# Substitutions in a minibinder against a Deinococcus flavodoxin-like domain-containing protein

The target is a flavodoxin-like domain-containing protein from Deinococcus, possibly a single domain of it.

Target sequence: MTSRALLLFSSARGQTRRVCRVLAAPHAALDLIELTPEPPRYSGGHDVVIFASPTYGQGELHHVWTTHLPQLIQSFGAAPPTQGGLLVLGDRRYHGHTFAGAVNAFHRHLRGTPLAPLLGRICVVDPRENPAWQQHASAWLDVILQEGSGGPYDDADHHH

Starting binder: SKTITLNVLVNGEGKIEGITVLVPPDKPELALEALLVMKEFQIDAVLKEMKEDGESKTITRDNIKVTLKAKAYEEDGETKYNVNVKVEISDDSQ

Predicted starting complex, target first:
Amino acid sequence: MTSRALLLFSSARGQTRRVCRVLAAPHAALDLIELTPEPPRYSGGHDVVIFASPTYGQGELHHVWTTHLPQLIQSFGAAPPTQGGLLVLGDRRYHGHTFAGAVNAFHRHLRGTPLAPLLGRICVVDPRENPAWQQHASAWLDVILQEGSGGPYDDADHHH
Amino acid sequence: SKTITLNVLVNGEGKIEGITVLVPPDKPELALEALLVMKEFQIDAVLKEMKEDGESKTITRDNIKVTLKAKAYEEDGETKYNVNVKVEISDDSQ
């Protein structure tokens, strides 16, 4: 294993949990952790960190994020990730200000913190109506995991 | 100036099924900015009109140019499109 990766998610009705389990299944080195009201026992040490969340009505985050984000940001401060991303479940019946509104909320909380690398890698999918989300999100995840694997520009002559 | 590229997955009915954007980690604000441009330019409406492999459209408003290029693919007997959306925001050099 050349890097450790974390997919940390919240789920209210189980869709995000299902999506995250499907996406994580081919990646043995990807730790999958659900954020719950109980404080997570997180000690850091991931080179790649991905947050996944549904979008709530007005573009709000699930309350477990607002409860735990200050401690998560502090925990990553000693060994921050170098790569990461946001995986957001959207509702395609909304275009404009509420589609993927969780992205706006994550930007407000993470800008200027050790977790800012997550903000530049965004995937928004609507899993309710079409299985194509899996290929789309999996390709995105593969790019992020490869970026975290030890060098930004490995070539075909490098062995890992 | 700034250039941001997004990939948008569009089904056979012209509806968006997914969006990805990958920007440099030291410029995370560009990702949100690109999504806001898509909203302002009503790109979802433009995508509904794109129905051919290799189709390209360009929209310019003020200092912002959006170029869309569609590549068709087949999935389960349905033709779908991966649309590259390039957002170019011009400003005077500093």

All structures and outcomes described here are computed predictions, and none has been measured.

## Step 1: Leu32Ala+Tyr73His

Leu32Ala+Tyr73His is predicted to be deleterious relative to the starting design, which remains the reference, or best design so far. Leu32, in the binder's first helix, rests against target His107, while Tyr73, in its fourth strand, only grazes target Ala132. The variant cannot be placed reliably on the target. Alanine probably gives up useful packing, but the two effects cannot be separated.

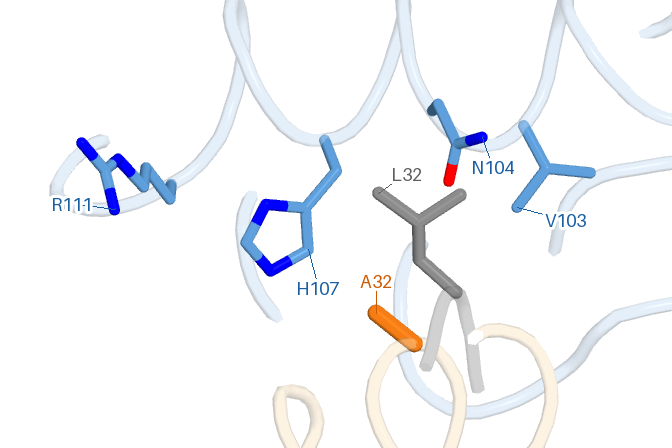
Leu32Ala near target Val103, Asn104, His107 and Arg111, with the old side chain gray, the new one orange and target residues blue. These views use one predicted model apiece and draw its polar contacts as dashes; only those that persist from model to model count as bonds in the text.

## Step 2: Ala31Gln

Ala31Gln makes the design far less likely to bind, by the model, and is discarded. Ala31, in the binder's first helix, fits against target Gly120 and Ile122. With glutamine, no dependable complex emerges, suggesting that this close approach leaves no room for a longer, polar side chain.

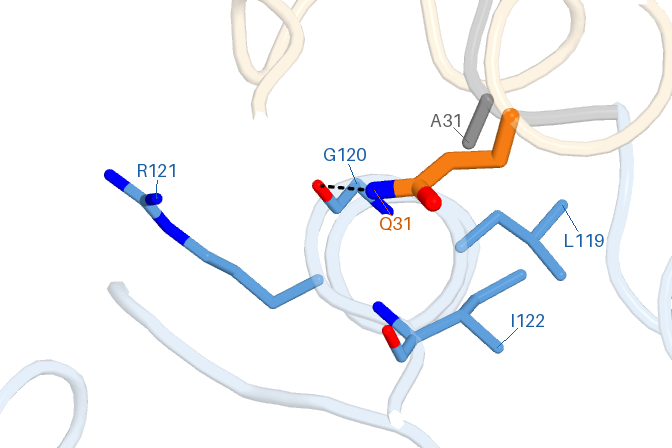
Ala31Gln beside target Leu119, Gly120, Arg121 and Ile122.

## Step 3: Val21Phe

With Val21Phe, the modelled interface deteriorates sharply, so valine stays. Val21, in the binder's second strand, both packs against target Ile122 and pairs with its backbone. The variant's placement is uncertain. Phenylalanine is also hydrophobic, but its bulk may keep the strands too far apart to hydrogen-bond.

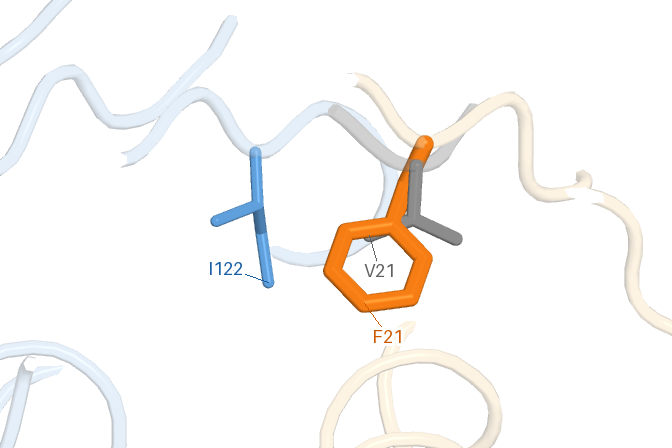
Val21Phe beside target Ile122, with the variant superimposed on the reference pose.

## Step 4: Leu35Lys

The predicted effect of Leu35Lys is strongly negative, and the reference stands. Leu35 extends from the binder's first helix onto target Ile122, whereas the lysine variant finds no convincing binding mode. The likely cost is burying a charge against a hydrocarbon side chain.

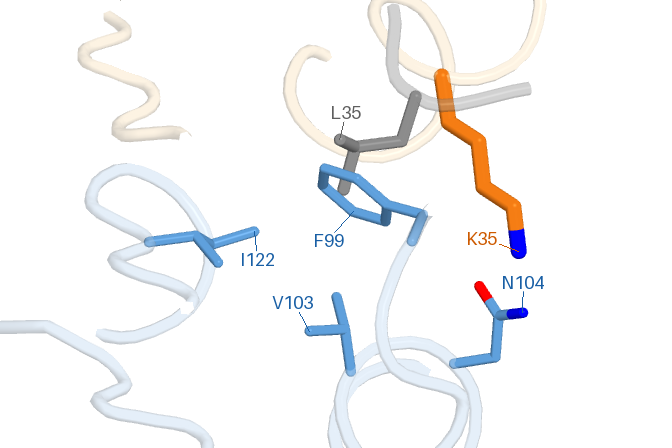
Leu35Lys among target Phe99, Val103, Asn104 and Ile122.

## Step 5: Thr20Ser

The Thr20Ser variant is expected to be a much stronger binder and becomes the reference. Thr20, in the binder's second strand, lies against target Cys123, His136 and Trp140. Serine keeps these contacts and adds side-chain and backbone hydrogen bonds to His136, while binder Leu22 gains packing against target Ile144. Removing threonine's methyl group may let the strand settle and the hydroxyl turn toward the histidine.

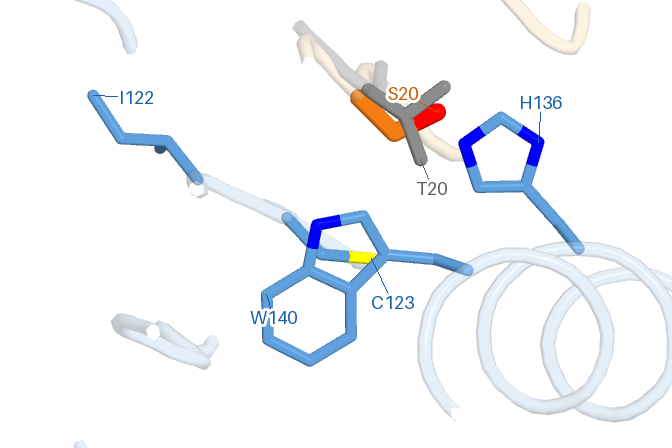
Thr20Ser with target Ile122, Cys123, His136 and Trp140.

## Step 6: Lys15Thr+Pro28Leu

Lys15Thr+Pro28Leu is predicted to be highly deleterious and is dropped. Lys15, in a binder loop, sits near the similarly charged target Arg92, and Pro28, in the binder's first helix, contacts target Leu119. The variant has no trustworthy pose. Losing the compact, rigid proline is a plausible cause, although neither substitution is tested alone.

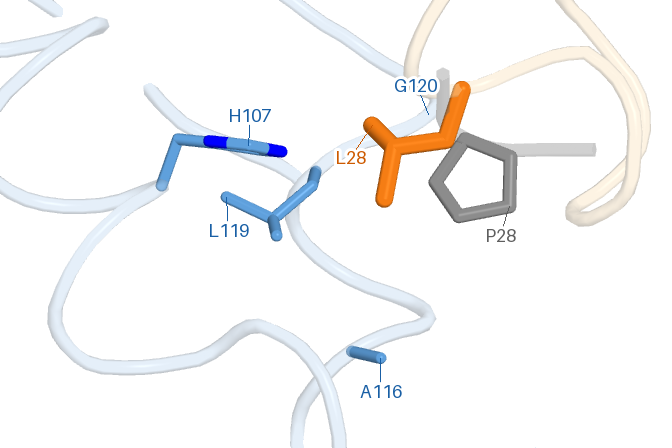
Pro28Leu near target His107, Ala116, Leu119 and Gly120.

## Step 7: Lys15Glu+Asp44Met

Lys15Glu+Asp44Met is predicted to be neutral, leaving the reference unchanged. Glutamate removes the positive charge near target Arg92 but finds no lasting partner. In the binder's second helix, methionine loses Asp44's contact with target Tyr94. Among other shifts, binder Ile19 trades packing on target Phe99 for Val124, and binder Tyr73 replaces Lys80 in hydrogen-bonding to target Asn130. Gains and losses may cancel.

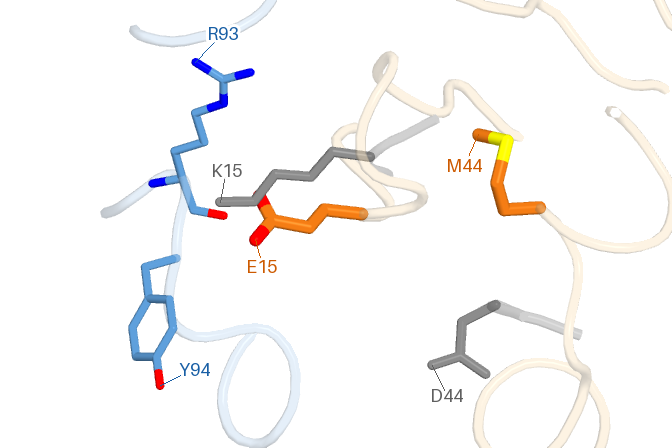
Lys15Glu+Asp44Met with target Arg93 and Tyr94, the old binder superimposed on the new pose.

## Step 8: Glu17Asp+Glu75Lys

Glu17Asp+Glu75Lys leaves the design about as likely to bind, by the model, and is not retained. In the binder's second strand, Asp17 preserves the backbone pairing with target Asp126, adds a salt bridge to target Arg92 and touches target Asn130. In its fourth strand, Glu75 packs against target Ala132 and hydrogen-bonds to that backbone, while lysine merely brushes target Gln135. One substitution may offset the other.

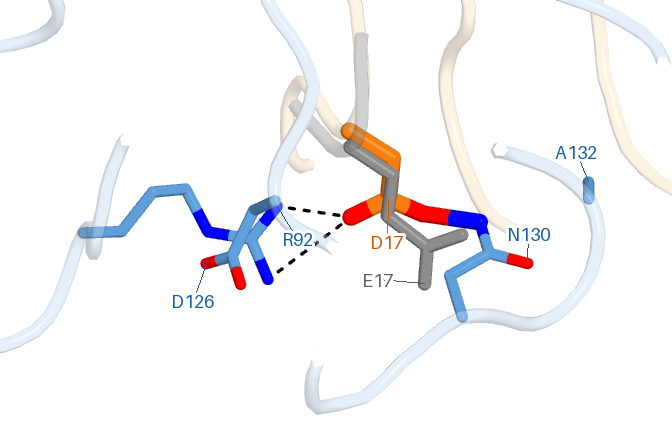
Glu17Asp with target Arg92, Asp126, Asn130 and Ala132.

## Step 9: Ser20Leu+Val23Leu

The Ser20Leu+Val23Leu variant is expected to be a much weaker binder and is rejected. Binder Ser20 hydrogen-bonds to target His136, and Val23, in the following loop, makes backbone hydrogen bonds to target Gly120 and Arg121. No reliable complex is predicted for the variant. Leucine at position 20 lacks the hydroxyl and probably crowds the site, though Val23Leu may also contribute.

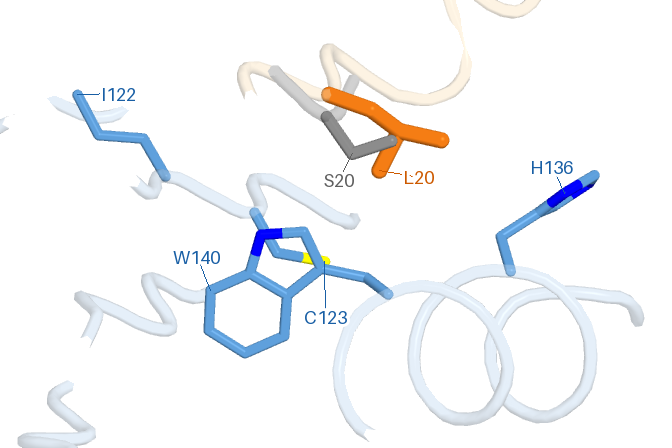
Ser20Leu with target Ile122, Cys123, His136 and Trp140.

## Step 10: Asp76Ile

Asp76Ile has essentially no predicted effect and is set aside. Asp76, in a binder loop, scarcely reaches target Pro131, and isoleucine makes no persistent contact. The position appears too peripheral for this change in chemistry to matter.

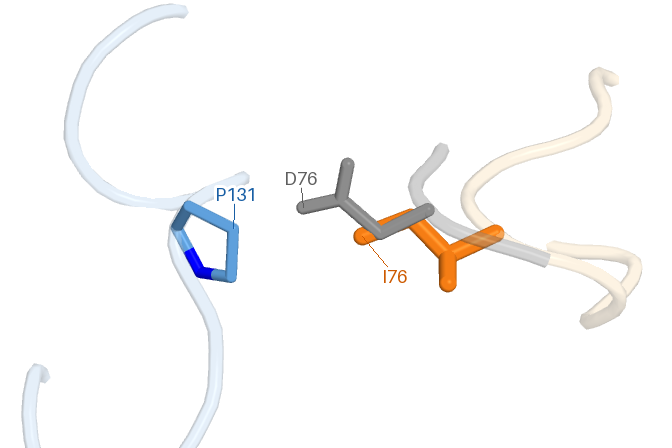
Asp76Ile near target Pro131.

## Step 11: Val8Lys

Val8Lys is predicted to be severely deleterious, so valine is kept. Val8, in the binder's first strand, has no stable contact with the target, yet the variant cannot be positioned with confidence. The contacts do not explain this; lysine may disturb the binder's own fold.

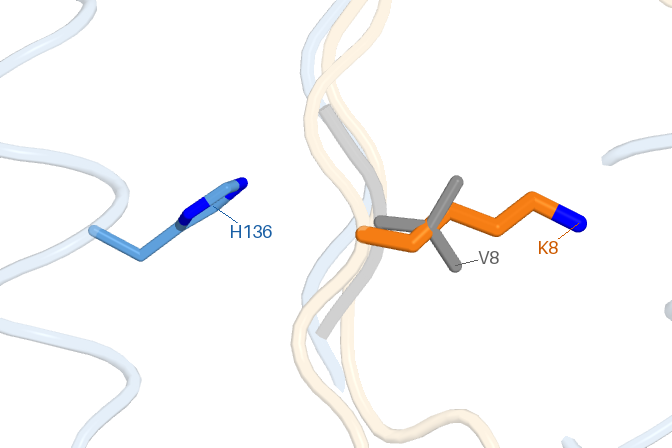
Val8Lys shown with target His136.

## Step 12: Leu32Tyr

The modelled interface deteriorates with Leu32Tyr, and the reference holds. Tyrosine retains leucine's contact with target His107 and adds packing and a hydrogen bond to target Asn104. However, binder Ser20 loses a hydrogen bond to target His136. The larger ring may shift the binder, gaining a local interaction at the expense of a more valuable one.

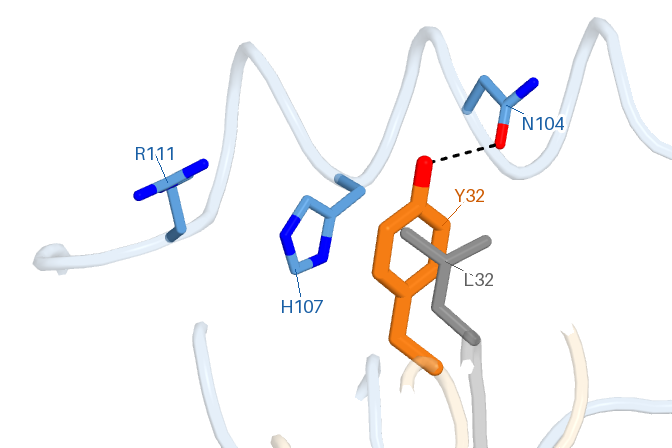
Leu32Tyr beside target Asn104, His107 and Arg111.

## Step 13: Lys15Asp

Lys15Asp is predicted to be neutral and is not carried forward. Reversing the charge removes a possible repulsion from target Arg92, but aspartate hardly reaches the arginine. As in step 7, charge at this loop position seems to count for little, perhaps because water screens it.

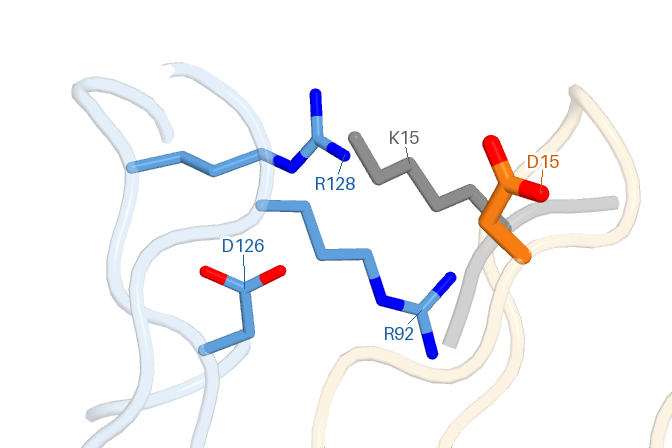
Lys15Asp near target Arg92, Asp126 and Arg128.

## Step 14: Leu35Lys

Leu35Lys, now in the Ser20 background, again has a strongly negative predicted effect and is discarded. Here binder Leu35 contacts both Phe99 and Ile122 of the target, and lysine once more leaves the pose unresolved. This supports the inference that the patch needs a hydrophobic partner.

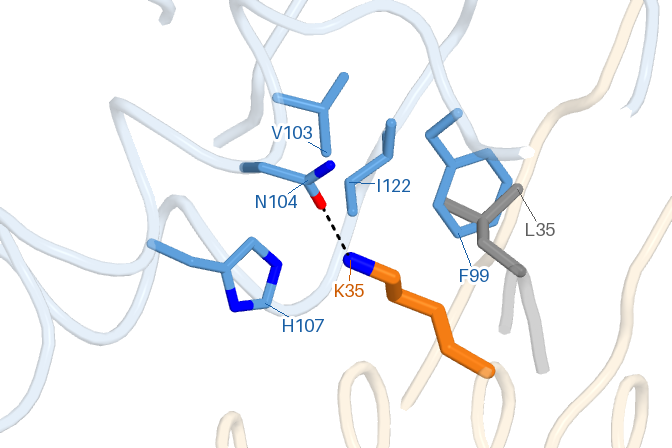
Leu35Lys among target Phe99, Val103, Asn104, His107 and Ile122.

## Step 15: Leu9Thr+Ala45Asp

With Leu9Thr+Ala45Asp, the modelled interface improves, giving a new reference. Leu9, in the binder's first strand, lies against target Ala132 and His136; threonine keeps the histidine contact and adds a hydrogen bond to it. Position 45, in the binder's second helix, has no sustained target contact before or after.

Elsewhere, binder Leu35 reaches target Val103. Binder Glu17 exchanges its backbone pairing with target Asp126 for packing on target Asn130 and Ala132, both of which binder Lys80 releases. The threonine hydrogen bond may explain the gain, but the credit belongs to the pair.

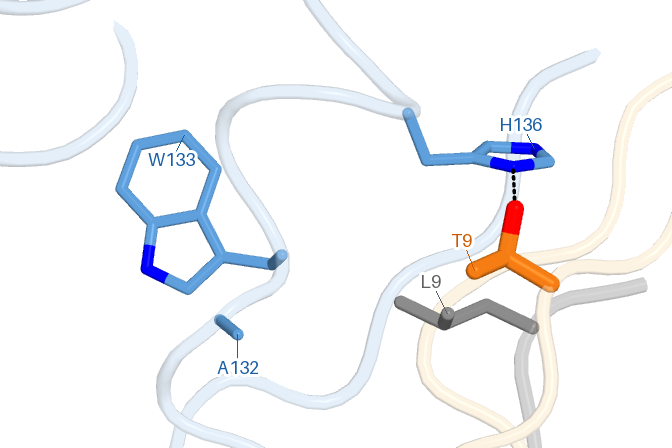
Leu9Thr with target Ala132, Trp133 and His136.

## Step 16: Glu17Asp

Glu17Asp alone is predicted to be beneficial and joins the reference. Glutamate packs against target Asn130 and Ala132; the shorter aspartate stays against Ala132 and hydrogen-bonds to Asn130. Binder Ile16 and Ile19 also gain contact with target Tyr94, and binder Lys39 with target His95, suggesting a closer fit along that loop. The neutral result in step 8 may reflect the accompanying Glu75Lys or the different background.

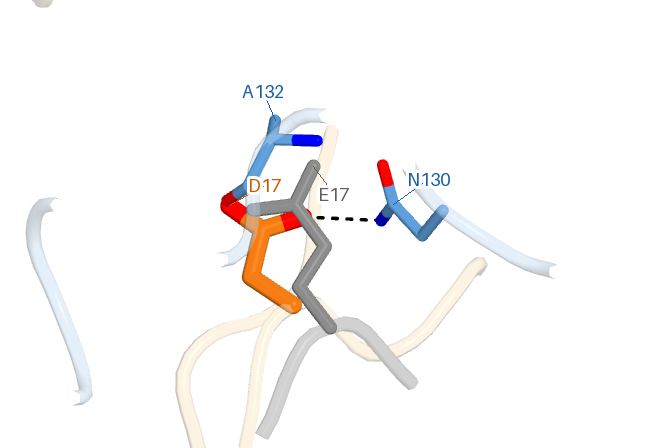
Glu17Asp beside target Asn130 and Ala132.

## Step 17: Asp44Leu

The predicted effect of Asp44Leu is negligible, and aspartate stays. Binder Asp44 contacts target Tyr94 and His95, hydrogen-bonding to the latter. Leucine rests on target Phe99 instead, and binder Lys39 loses contact with target His95. New hydrophobic packing apparently balances the lost interactions.

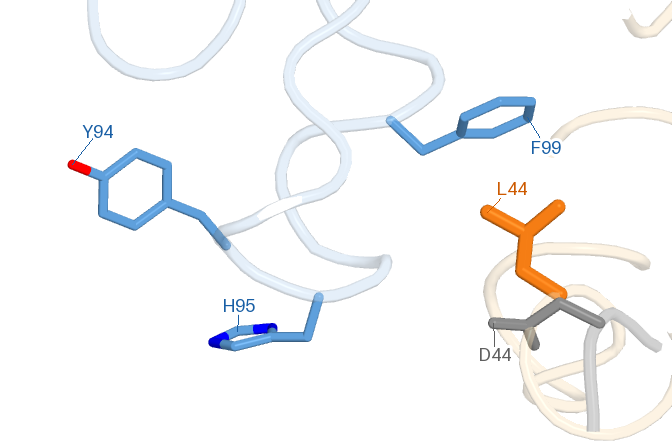
Asp44Leu near target Tyr94, His95 and Phe99.

## Final design: Leu9Thr+Glu17Asp+Thr20Ser+Ala45Asp

The best design overall is the reference from step 16. By the model, it is far more likely to bind than the starting design, and its interface is confidently predicted.

Final binder: SKTITLNVTVNGEGKIDGISVLVPPDKPELALEALLVMKEFQIDDVLKEMKEDGESKTITRDNIKVTLKAKAYEEDGETKYNVNVKVEISDDSQ

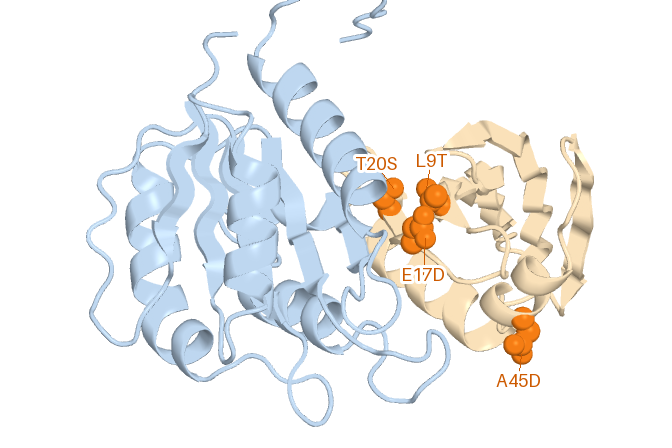
The final complex, with the target pale blue, the binder pale orange and side chains that differ from the start as orange spheres.

## What this target wants from a binder

The predictions favor backbone pairing of binder Ile19, Val21 and Val23 with target Val124, Ile122 and Gly120. Along this stretch they prefer compact valine at position 21 and the small hydroxyl side chain of serine at 20, while binder Leu22 covers target Trp140, Val143 and Ile144.

Beside the strand, short polar side chains are favored. Binder Ser20 and Thr9 hydrogen-bond to target His136, although Thr9 is tested only with Asp45, and binder Asp17 hydrogen-bonds to target Asn130.

On the binder's first helix, the model prefers a closely fitted nonpolar face: alanine at 31 against target Gly120 and Ile122, leucine at 32 against target His107, and leucine at 35 against target Phe99, Val103 and Ile122. Binder Pro28 is probably worth preserving too.

The predictions argue against extra bulk at binder positions 21 and 31, and probably 20, against tyrosine at 32, and against lysine at 8 or 35. The substitutions tried at 15, 44 and 76 offer no predicted gain.